Heavy and light chain changes against a Magnetococcus Ig-like domain

The surface to be recognised here offers little to grip. It is built mostly from small residues (glycine, alanine, serine, threonine), with much exposed backbone, no large aromatic side chain, and a few acidic groups. A binder has to find polar partners and fit closely without relying on a deep greasy pocket. The target is a bacterial Ig-like domain-containing protein from Magnetococcus, and the binder is an antibody Fv. All structures and outcomes here are computed, with binding judged by a model's interface score and nothing measured in the laboratory.

Target sequence: MSNCIDGTLGVNFTKRASRPDFQLGHTVRGNENTLWIYVLAAEAVATGSCTVNTTTYALTDAAGNHTAEAAFAAGEYGWVKQSAGLTV

Starting binder, heavy then light chain: VH: QVQLVESGPEMRKPGESLKISCKTSGYNFKNYPIAWVRQLPGKGLQWMGIINPGDGDTRYHPSVQGHVTMSTDSSLTTAYLQWSSLKASDTGIYYCARMGEPNSPDYDNQSWGQGTLVTVSS VL: DIQLTQSPDSLAVSLGERATINCKSSQSLFIKLLNINFLAWYQHKSGQPPKLLFFWASVRASGVSDRFSGSGSGTDFTLTIDNLQAEDVALYYCQHVRGKIWNFGQGTKLEIK

Here is the predicted structure of the unmutated complex.
């Protein structure tokens, strides 16, 4: 199970919301050296590999450098894991 | 400079195993997925799948699911494509590509290997 | 699974003239919130890897001549090559990058008439 470990309050990596709980692009650390980013789904996104626009933080279902641990409906906000995580 | 250097040409018989490689350099290996694309005789280009070296997440085109295995070795910054049992229909040229993010201008940042010819015949 | 159909399968065009290649998708490639079509065009010459020409249907990739243009939205897309040159002889492919499984079109062979 993935959990926030950097002390940021209210982070739930599987929560999806119609209104933002955090600023788009906000990043937090998860367990197992992971990095998570707050995004807005531009379309429905299934679990698994997905893509984040690094300027707008829009999320799409195309395979890419991020992972959704729970599905998004279009227009939902939530967290996705960066595949590289926290690296040197 | 970003480079992807694929292993050399291979000749095999049906039923034999094969593992080809795509050695990368000049970028952070874990930050970009690696796609495999093949050109089969008379059929044009086929996207085979994509692997994310950061977490190992892998997507296969249904036409190759269960027939090939994609993997990576981050310490060697190398991606692999592997068959346990080749078919004559696997004959073709196999390209690896470092892909950018599709919904980002970074998608323009693609780098391709030179291609590996795989010949499978009796 | 989104299928792409190109037309024509092959095309012969005189030097200096315009070549037009069409690509039709079985499902929309348009993402309204982004105003982006997840459609790319590739050029493939024998002995070389595929070369990206356009992404998002109409955005030219680095190093691609301004004689090339990409257009279209949703399910219908067009690659146009103006003032055709000998070096433009190649196979051309559209590819979608929407969703989990990506597909190329069947390809269009462009030749000089």
């Amino acid at each position: 199970m993935s959990n926030c470990i950097d002390g940021t309050l209210g982070v739930n990596f599987t929560k999806r919301a119609s209104r933002p709980d955090f600023q788009l692009g906000h990043t937090v650390r998860g367990n197992e050296n992971t990095l998570w980013i707050y995004v807005l789904a531009a379309e429905a996104v299934a679990t698994g590999s997905c893509t984040v626009n690094t300027t707008t933080y829009a999320l799409t279902d195309a395979a890419g450098n991020h992972t959704a641990e729970a599905a998004f409906a279009a227009g939902e906000y939530g967290w996705v894991k960066q595949s590289a995580g926290l690296t040197v | 400079q970003v480079q992807l250097v694929e292993s050399g040409p291979e000749m095999r018989k049906p039923g034999e195993s094969l593992k080809i490689s795509c050695k990368t350099s000049g970028y952070n290996f874990k930050n970009y997925p690696i796609a495999w694309v093949r050109q089969l005789p008379g059929k044009g280009l086929q996207w085979m799948g994509i692997i994310n070296p950061g977490d190992g997440d892998t997507r296969y085109h249904p036409s190759v699911q269960g027939h090939v295995t994609m993997s990576t070795d981050s310490s060697l910054t190398t991606a692999y494509l592997q068959w346990s049992s080749l078919k004559a229909s696997d004959t073709g040229i196999y390209y690896c590509a470092r892909m950018g993010e599709p919904n980002s201008p970074d998608y323009d940042n693609q780098s391709w290997g030179q291609g590996t010819l795989v010949t499978v015949s009796s | 699974d989104i299928q792409l159909t190109q037309s024509p399968d092959s095309l012969a065009v005189s030097l200096g003239e315009r070549a037009t290649i069409n690509c039709k998708s079985s499902q929309s490639l348009f993402i309204k919130l982004l105003n982006i079509n997840f459609l790319a065009w590739y050029q493939h010459k024998s002995g070389q890897p595929p070369k990206l020409l356009f992404f998002w249907a109409s955005v030219r990739a680095s190093g691609v001549s301004d004689r090339f243009s990409g257009s279209g939205s949703g399910t219908d897309f067009t690659l146009t090559i103006d003032n055709l040159q000998a070096e433009d002889v190649a196979l051309y492919y559209c590819q979608h990058v929407r969703g989990k499984i990506w597909n190329f079109g069947q390809g269009t062979k462009l030749e000089i008439k």

Binder residues carry the prefix H: or L:, and residues without one belong to the target. Numbers run sequentially along each chain. The first baseline is the starting design, whose modelled pose is too uncertain for its contacts to be read.

1. Trial 1 puts leucine in place of H:Lys30, in CDR-H1. The result is level with the baseline by the score, so lysine stays. The change swaps a long charged side chain for a shorter greasy one. With no reliable pose before or after, the contacts cannot say why this makes so little difference.

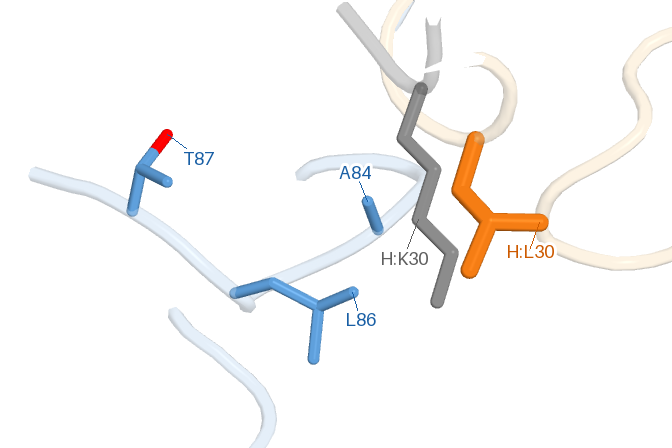
Leucine in place of H:Lys30, with target residues Ala84, Leu86 and Thr87; the old side chain is gray, the new one orange and the target blue. Throughout, dashed lines are the polar contacts of just the one model drawn; the description keeps to bonds found in a majority of the models.

2. Trial 2 puts aspartate in place of H:Asn103, in CDR-H3. It is inferior by the score, and the baseline is unchanged. The two side chains are nearly the same size, so the main difference is an added negative charge. The pose remains unreliable, and whether that charge is to blame stays open.

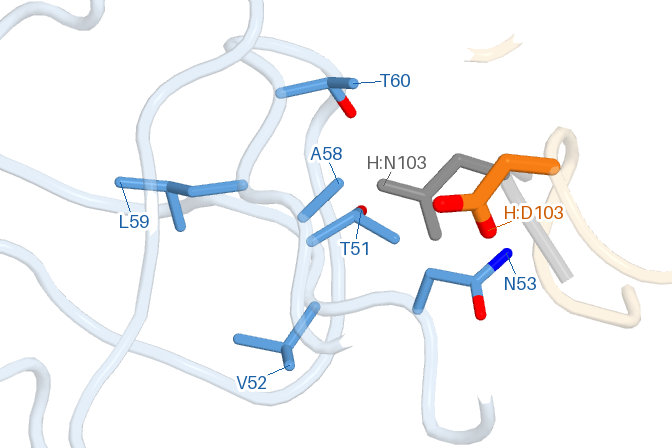
Aspartate in place of H:Asn103, with target residues Thr51, Val52, Asn53, Ala58, Leu59 and Thr60.

3. Trial 3 puts threonine in place of H:Asp57, in CDR-H2. By the score it is neither superior nor inferior, and aspartate is kept. A negative charge gives way to a small neutral side chain that is still polar. No dependable contacts exist on either side of the comparison to explain the result.

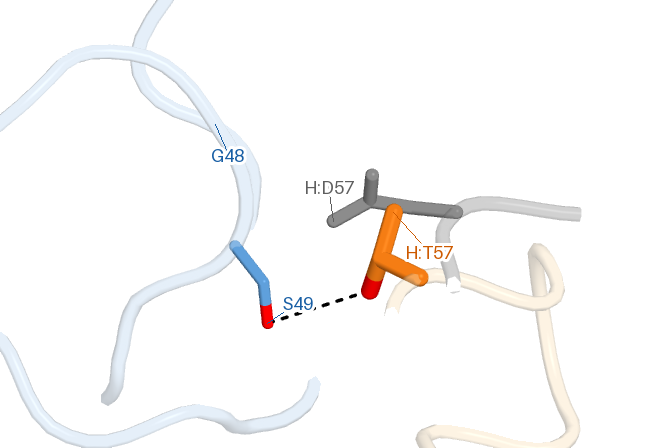
Threonine in place of H:Asp57, with target residues Gly48 and Ser49.

4. Trial 4 puts isoleucine in place of L:Lys100, in CDR-L3. This version is inferior by the score, and lysine remains. The change removes a positive charge and all hydrogen-bonding ability from the side chain. That could matter against a target with acidic groups, but the uncertain pose does not show which partner, if any, is lost.

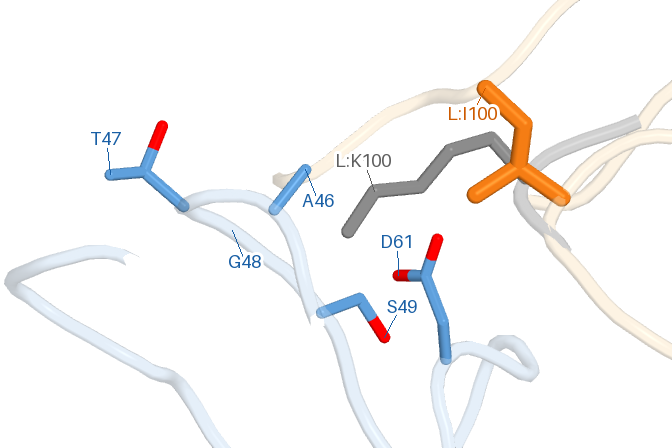
Isoleucine in place of L:Lys100, with target residues Ala46, Thr47, Gly48, Ser49 and Asp61.

5. Trial 5 makes two changes: leucine in place of H:Arg59, in CDR-H2, and threonine in place of H:Ser104, in CDR-H3. The pair is far superior by the score and becomes the baseline. The pose can now be read: H:Thr104 rests against Asn53, while H:Leu59 only grazes Ala63. Threonine's extra methyl may help fill space beside Asn53, but the changes came together, so neither can be given the credit.

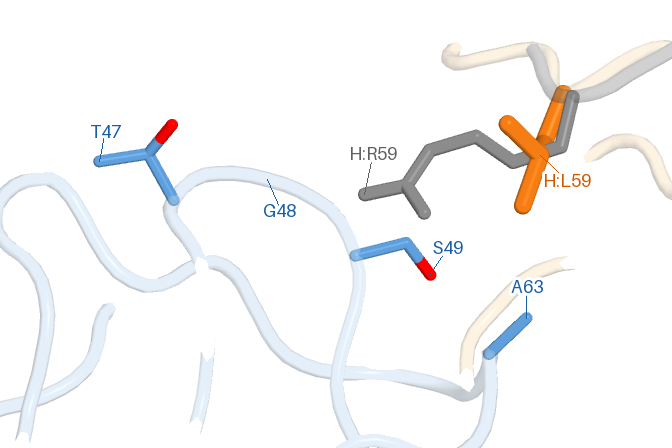
Leucine in place of H:Arg59 and threonine in place of H:Ser104, with target residues Thr47, Gly48, Ser49 and Ala63.

6. Trial 6 puts histidine in place of H:Asn52, in CDR-H2. It is inferior by the score, and asparagine stays. The asparagine side chain hydrogen-bonds to the backbone of Gly64 and sits against Ser83. Histidine gives up the Gly64 bond but bonds to and lies against both Asn65 and Ser83, and L:Trp102 newly covers Ala62. On contacts alone this looks like a gain, so they do not explain the result.

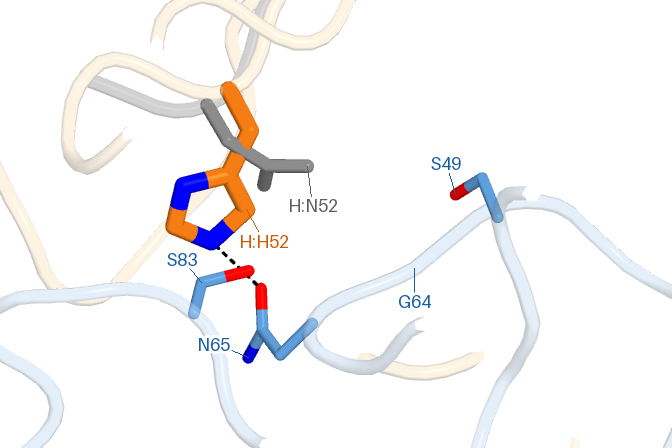
Histidine in place of H:Asn52, with target residues Ser49, Gly64, Asn65 and Ser83.

7. Trial 7 puts isoleucine in place of L:Lys100, now on the newer baseline. The outcome is far inferior by the score, and lysine is retained. In the baseline, this lysine forms a salt bridge with Asp61, its side chain hydrogen-bonds to the backbone of Ala46, Ser49 and Asp61, and it lies against Ala46 and Asp61. With isoleucine the pose is no longer reliable. The likely reason is that a greasy side chain cannot replace the charge pairing with Asp61.

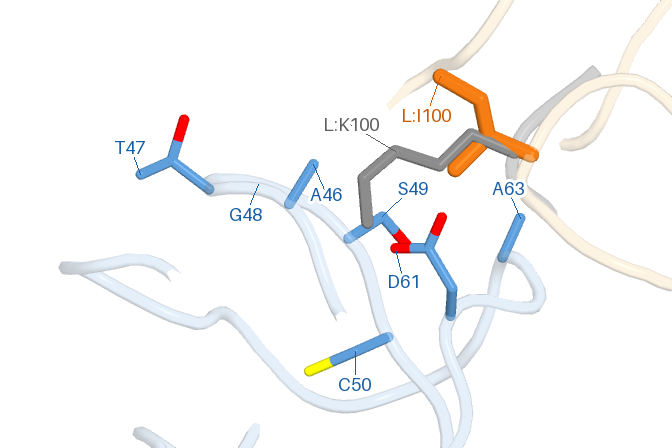
Isoleucine in place of L:Lys100, with target residues Ala46, Thr47, Gly48, Ser49, Cys50, Asp61 and Ala63.

8. Trial 8 puts aspartate in place of H:Asn31, in CDR-H1. It is superior by the score and is carried forward. Both versions keep a backbone hydrogen bond to Asn65 and side-chain bonds to the backbone and side chain of Thr87. The packing moves from Leu86 to Thr87 and Val88. Since the bonding pattern is unchanged, the gain may come from the negative charge strengthening the bonds to Thr87.

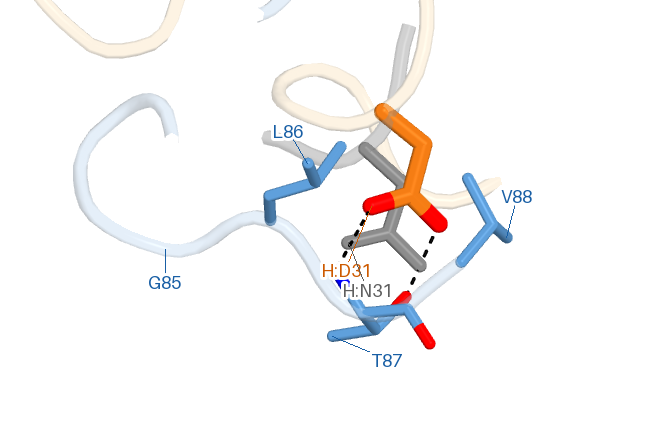
Aspartate in place of H:Asn31, with target residues Gly85, Leu86, Thr87 and Val88.

9. Trial 9 puts glutamine in place of H:Glu101, in CDR-H3. The new version is superior by the score and becomes the baseline. Glutamate hydrogen-bonds to Thr51 and Asn65 and lies against Thr51; glutamine keeps only the packing. Elsewhere, H:Asn28 gains a side-chain bond to the backbone of Gly85. One possible reason is that a neutral side chain pays less than a charged one for leaving water at this uncharged spot.

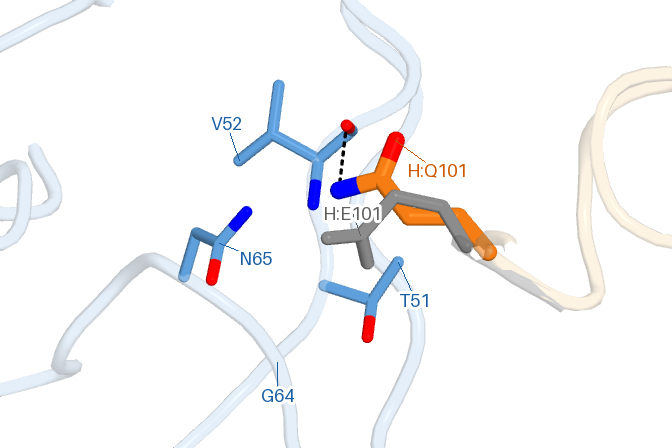
Glutamine in place of H:Glu101, with target residues Thr51, Val52, Gly64 and Asn65.

10. Trial 10 puts serine in place of H:Pro102, in CDR-H3. By the score, serine is superior, and it joins the baseline. Either residue makes only marginal contact with Thr51 and Ala62, and L:Phe38 even loses its packing against Thr60. The contacts do not account for the gain. Serine lacks proline's rigid ring, so a more adaptable loop is one possibility.

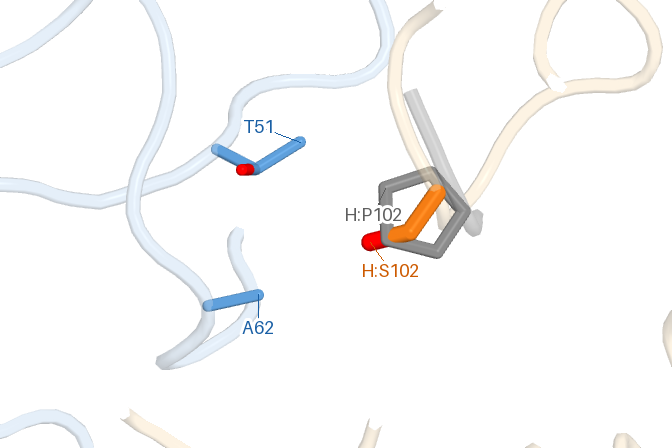
Serine in place of H:Pro102, with target residues Thr51 and Ala62.

11. Trial 11 combines leucine in place of H:Lys30, in CDR-H1, with alanine in place of H:Gly54, in CDR-H2. The pair is on a par with the baseline by the score, and neither change is kept. Lysine and leucine both lie against Gly85. Gly54 touches Ala84 lightly, and alanine adds a light touch on Ser83. H:Asn52 loses its bond to the backbone of Gly64, with no visible penalty in the total.

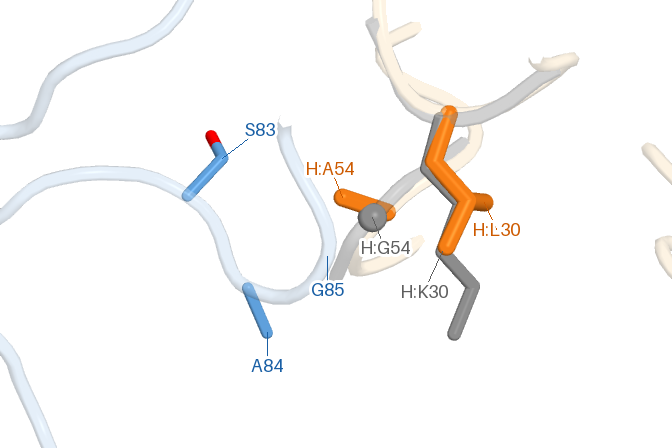
Leucine in place of H:Lys30 and alanine in place of H:Gly54, with target residues Ser83, Ala84 and Gly85.

12. Trial 12 returns to aspartate in place of H:Asn103. This time the score puts it level with the baseline, and asparagine stays. Asparagine bonds through its side chain to Thr60 and to the backbone of Thr51 and Ala58, bonds through its own backbone to Asn53, and packs there too. Aspartate merely skims Thr51, Asn53, Ala58 and Thr60, while H:Thr104 and L:Trp102 lose their packing on Asn53 and Ala62. Such losses would suggest a worse result, and the contacts do not explain why none appears.

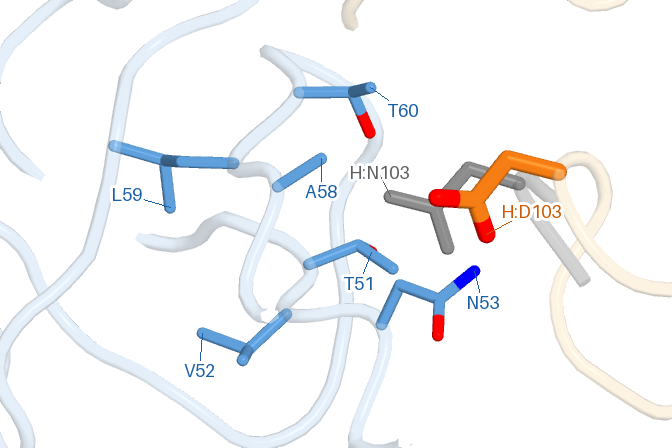
Aspartate in place of H:Asn103, with target residues Thr51, Val52, Asn53, Ala58, Leu59 and Thr60.

13. Trial 13 puts glutamate in place of H:Asn103. It is inferior by the score, and the baseline stands. The asparagine's hydrogen bonds disappear, leaving slight contact with Thr51, Val52, Asn53 and Thr60. Aspartate carries the same charge and came out level on this same baseline, so glutamate's extra length is the likelier problem.

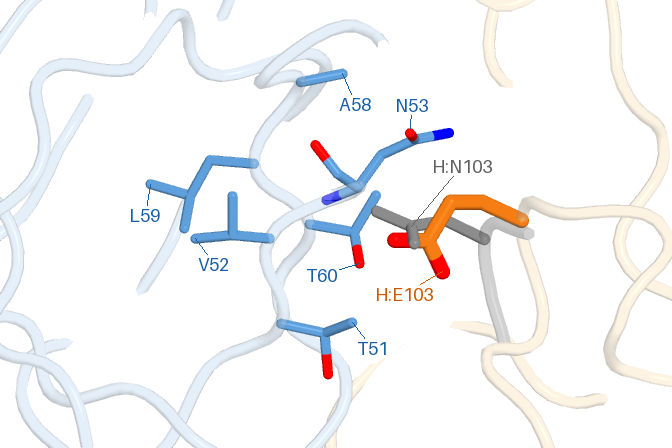
Glutamate in place of H:Asn103, with target residues Thr51, Val52, Asn53, Ala58, Leu59 and Thr60.

14. Trial 14 puts leucine in place of L:Arg98, in CDR-L3. It is far inferior by the score, and arginine is kept. Arginine forms a salt bridge with Glu43, whereas leucine has only a faint contact with it. Leucine leaves the acid without a charged or polar partner, which probably accounts for the drop.

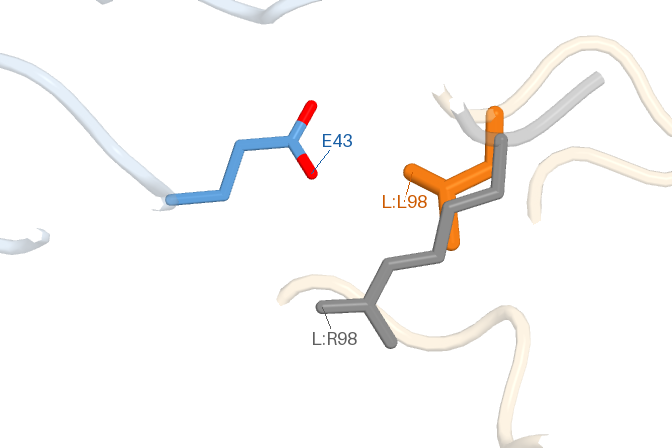
Leucine in place of L:Arg98, with target residue Glu43.

15. Trial 15 puts histidine in place of L:Arg98. Histidine matches the baseline by the score, which is not enough to replace arginine. The salt bridge to Glu43 becomes a hydrogen bond, and L:Phe38 gains packing against Thr60. A polar ring that can still bond to the acid seems to be an adequate substitute here.

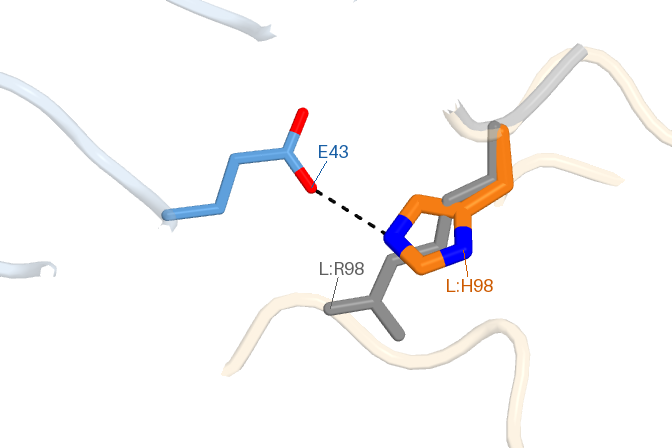
Histidine in place of L:Arg98, with target residue Glu43.

16. Trial 16 puts tyrosine in place of H:Thr104, in CDR-H3. The change is inferior by the score, so threonine remains. Threonine rests against Asn53 alone. Tyrosine spreads over Val52, Asn53 and Thr54 and hydrogen-bonds to both the side chain and the backbone of Thr54. The added contacts do not explain a worse score; the cost of fitting a much larger side chain may outweigh them.

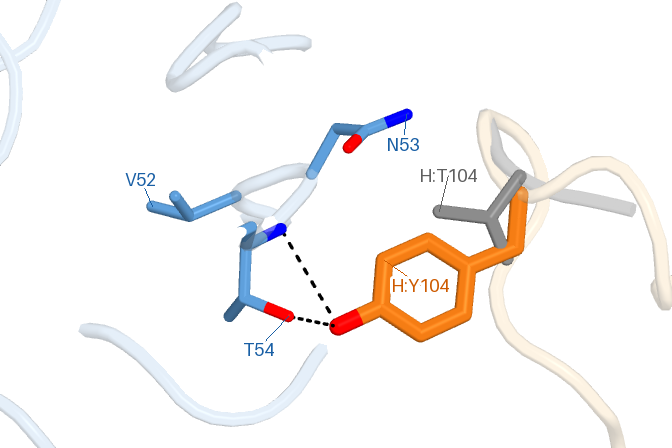
Tyrosine in place of H:Thr104, with target residues Val52, Asn53 and Thr54.

17. Trial 17 combines asparagine in place of H:Asp31 with leucine in place of L:Arg98. The double change is far inferior by the score, and the baseline holds. Asparagine keeps the backbone bond to Asn65 but loses the bonds to Thr87, and H:Asn28 loses its bond to the backbone of Gly85. Leucine again gives up the salt bridge to Glu43. That loss alone was far inferior in trial 14, so the share due to H:Asp31 cannot be sized.

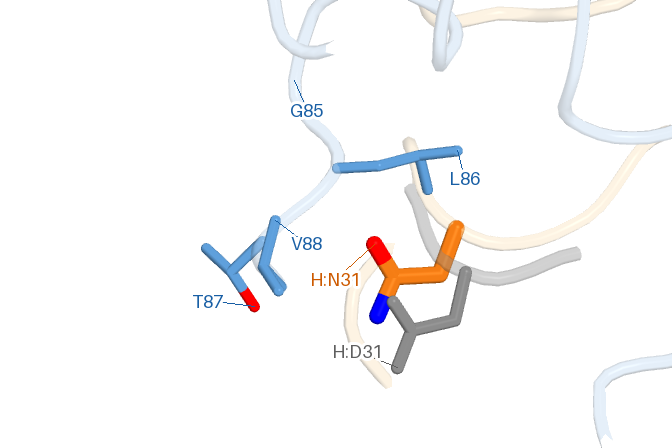
Asparagine in place of H:Asp31, with target residues Gly85, Leu86, Thr87 and Val88.

The best design overall is the baseline set in trial 10. It carries H:Asp31, H:Leu59, H:Gln101, H:Ser102 and H:Thr104, and is far superior to the starting design by the score, with a confidently modelled interface.

Final binder, heavy then light chain: VH: QVQLVESGPEMRKPGESLKISCKTSGYNFKDYPIAWVRQLPGKGLQWMGIINPGDGDTLYHPSVQGHVTMSTDSSLTTAYLQWSSLKASDTGIYYCARMGQSNTPDYDNQSWGQGTLVTVSS VL: DIQLTQSPDSLAVSLGERATINCKSSQSLFIKLLNINFLAWYQHKSGQPPKLLFFWASVRASGVSDRFSGSGSGTDFTLTIDNLQAEDVALYYCQHVRGKIWNFGQGTKLEIK

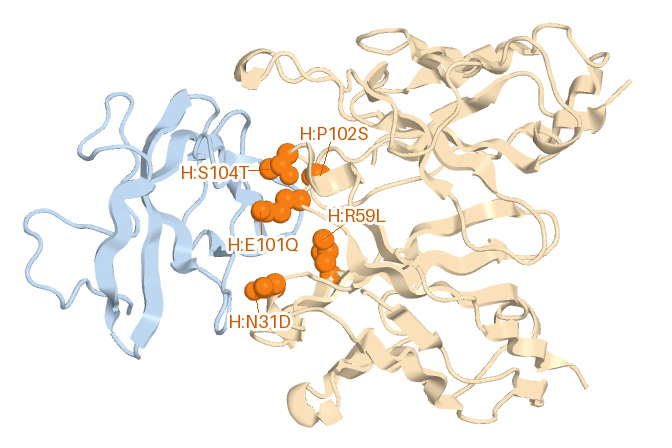
The whole final complex, with the target pale blue, the binder pale orange and the side chains that differ from the start as orange spheres.

What this target wants from a binder, as far as the predictions go, is charge where it is acidic and compact polar side chains elsewhere. In the light chain, they favor a lysine at L:100 to pair with Asp61, and a side chain at L:98 that can bond to Glu43, either arginine or histidine. Greasy replacements at these two positions are the clearest thing to avoid. L:Ile31, L:Leu33 and L:Leu34 complete this side by lying against Ala42.

In the heavy chain, the predictions favor aspartate over asparagine at H:31, beside Thr87, and neutral glutamine over glutamate at H:101, beside Thr51. Asparagine suits H:103, where glutamate is worse and aspartate is level at best. Asparagine is also preferred to histidine at H:52, and serine to proline at H:102, though the contacts explain neither. A small threonine at H:104 does better than tyrosine; its advantage over serine is unproven, because it arrived together with H:Leu59. H:30 appears tolerant of lysine or leucine.

Bulk deserves caution: histidine at H:52 and tyrosine at H:104 both add contacts yet score worse. On this surface, the number of contacts is a poor guide, and the match of charge, polarity and size at each position is a better one.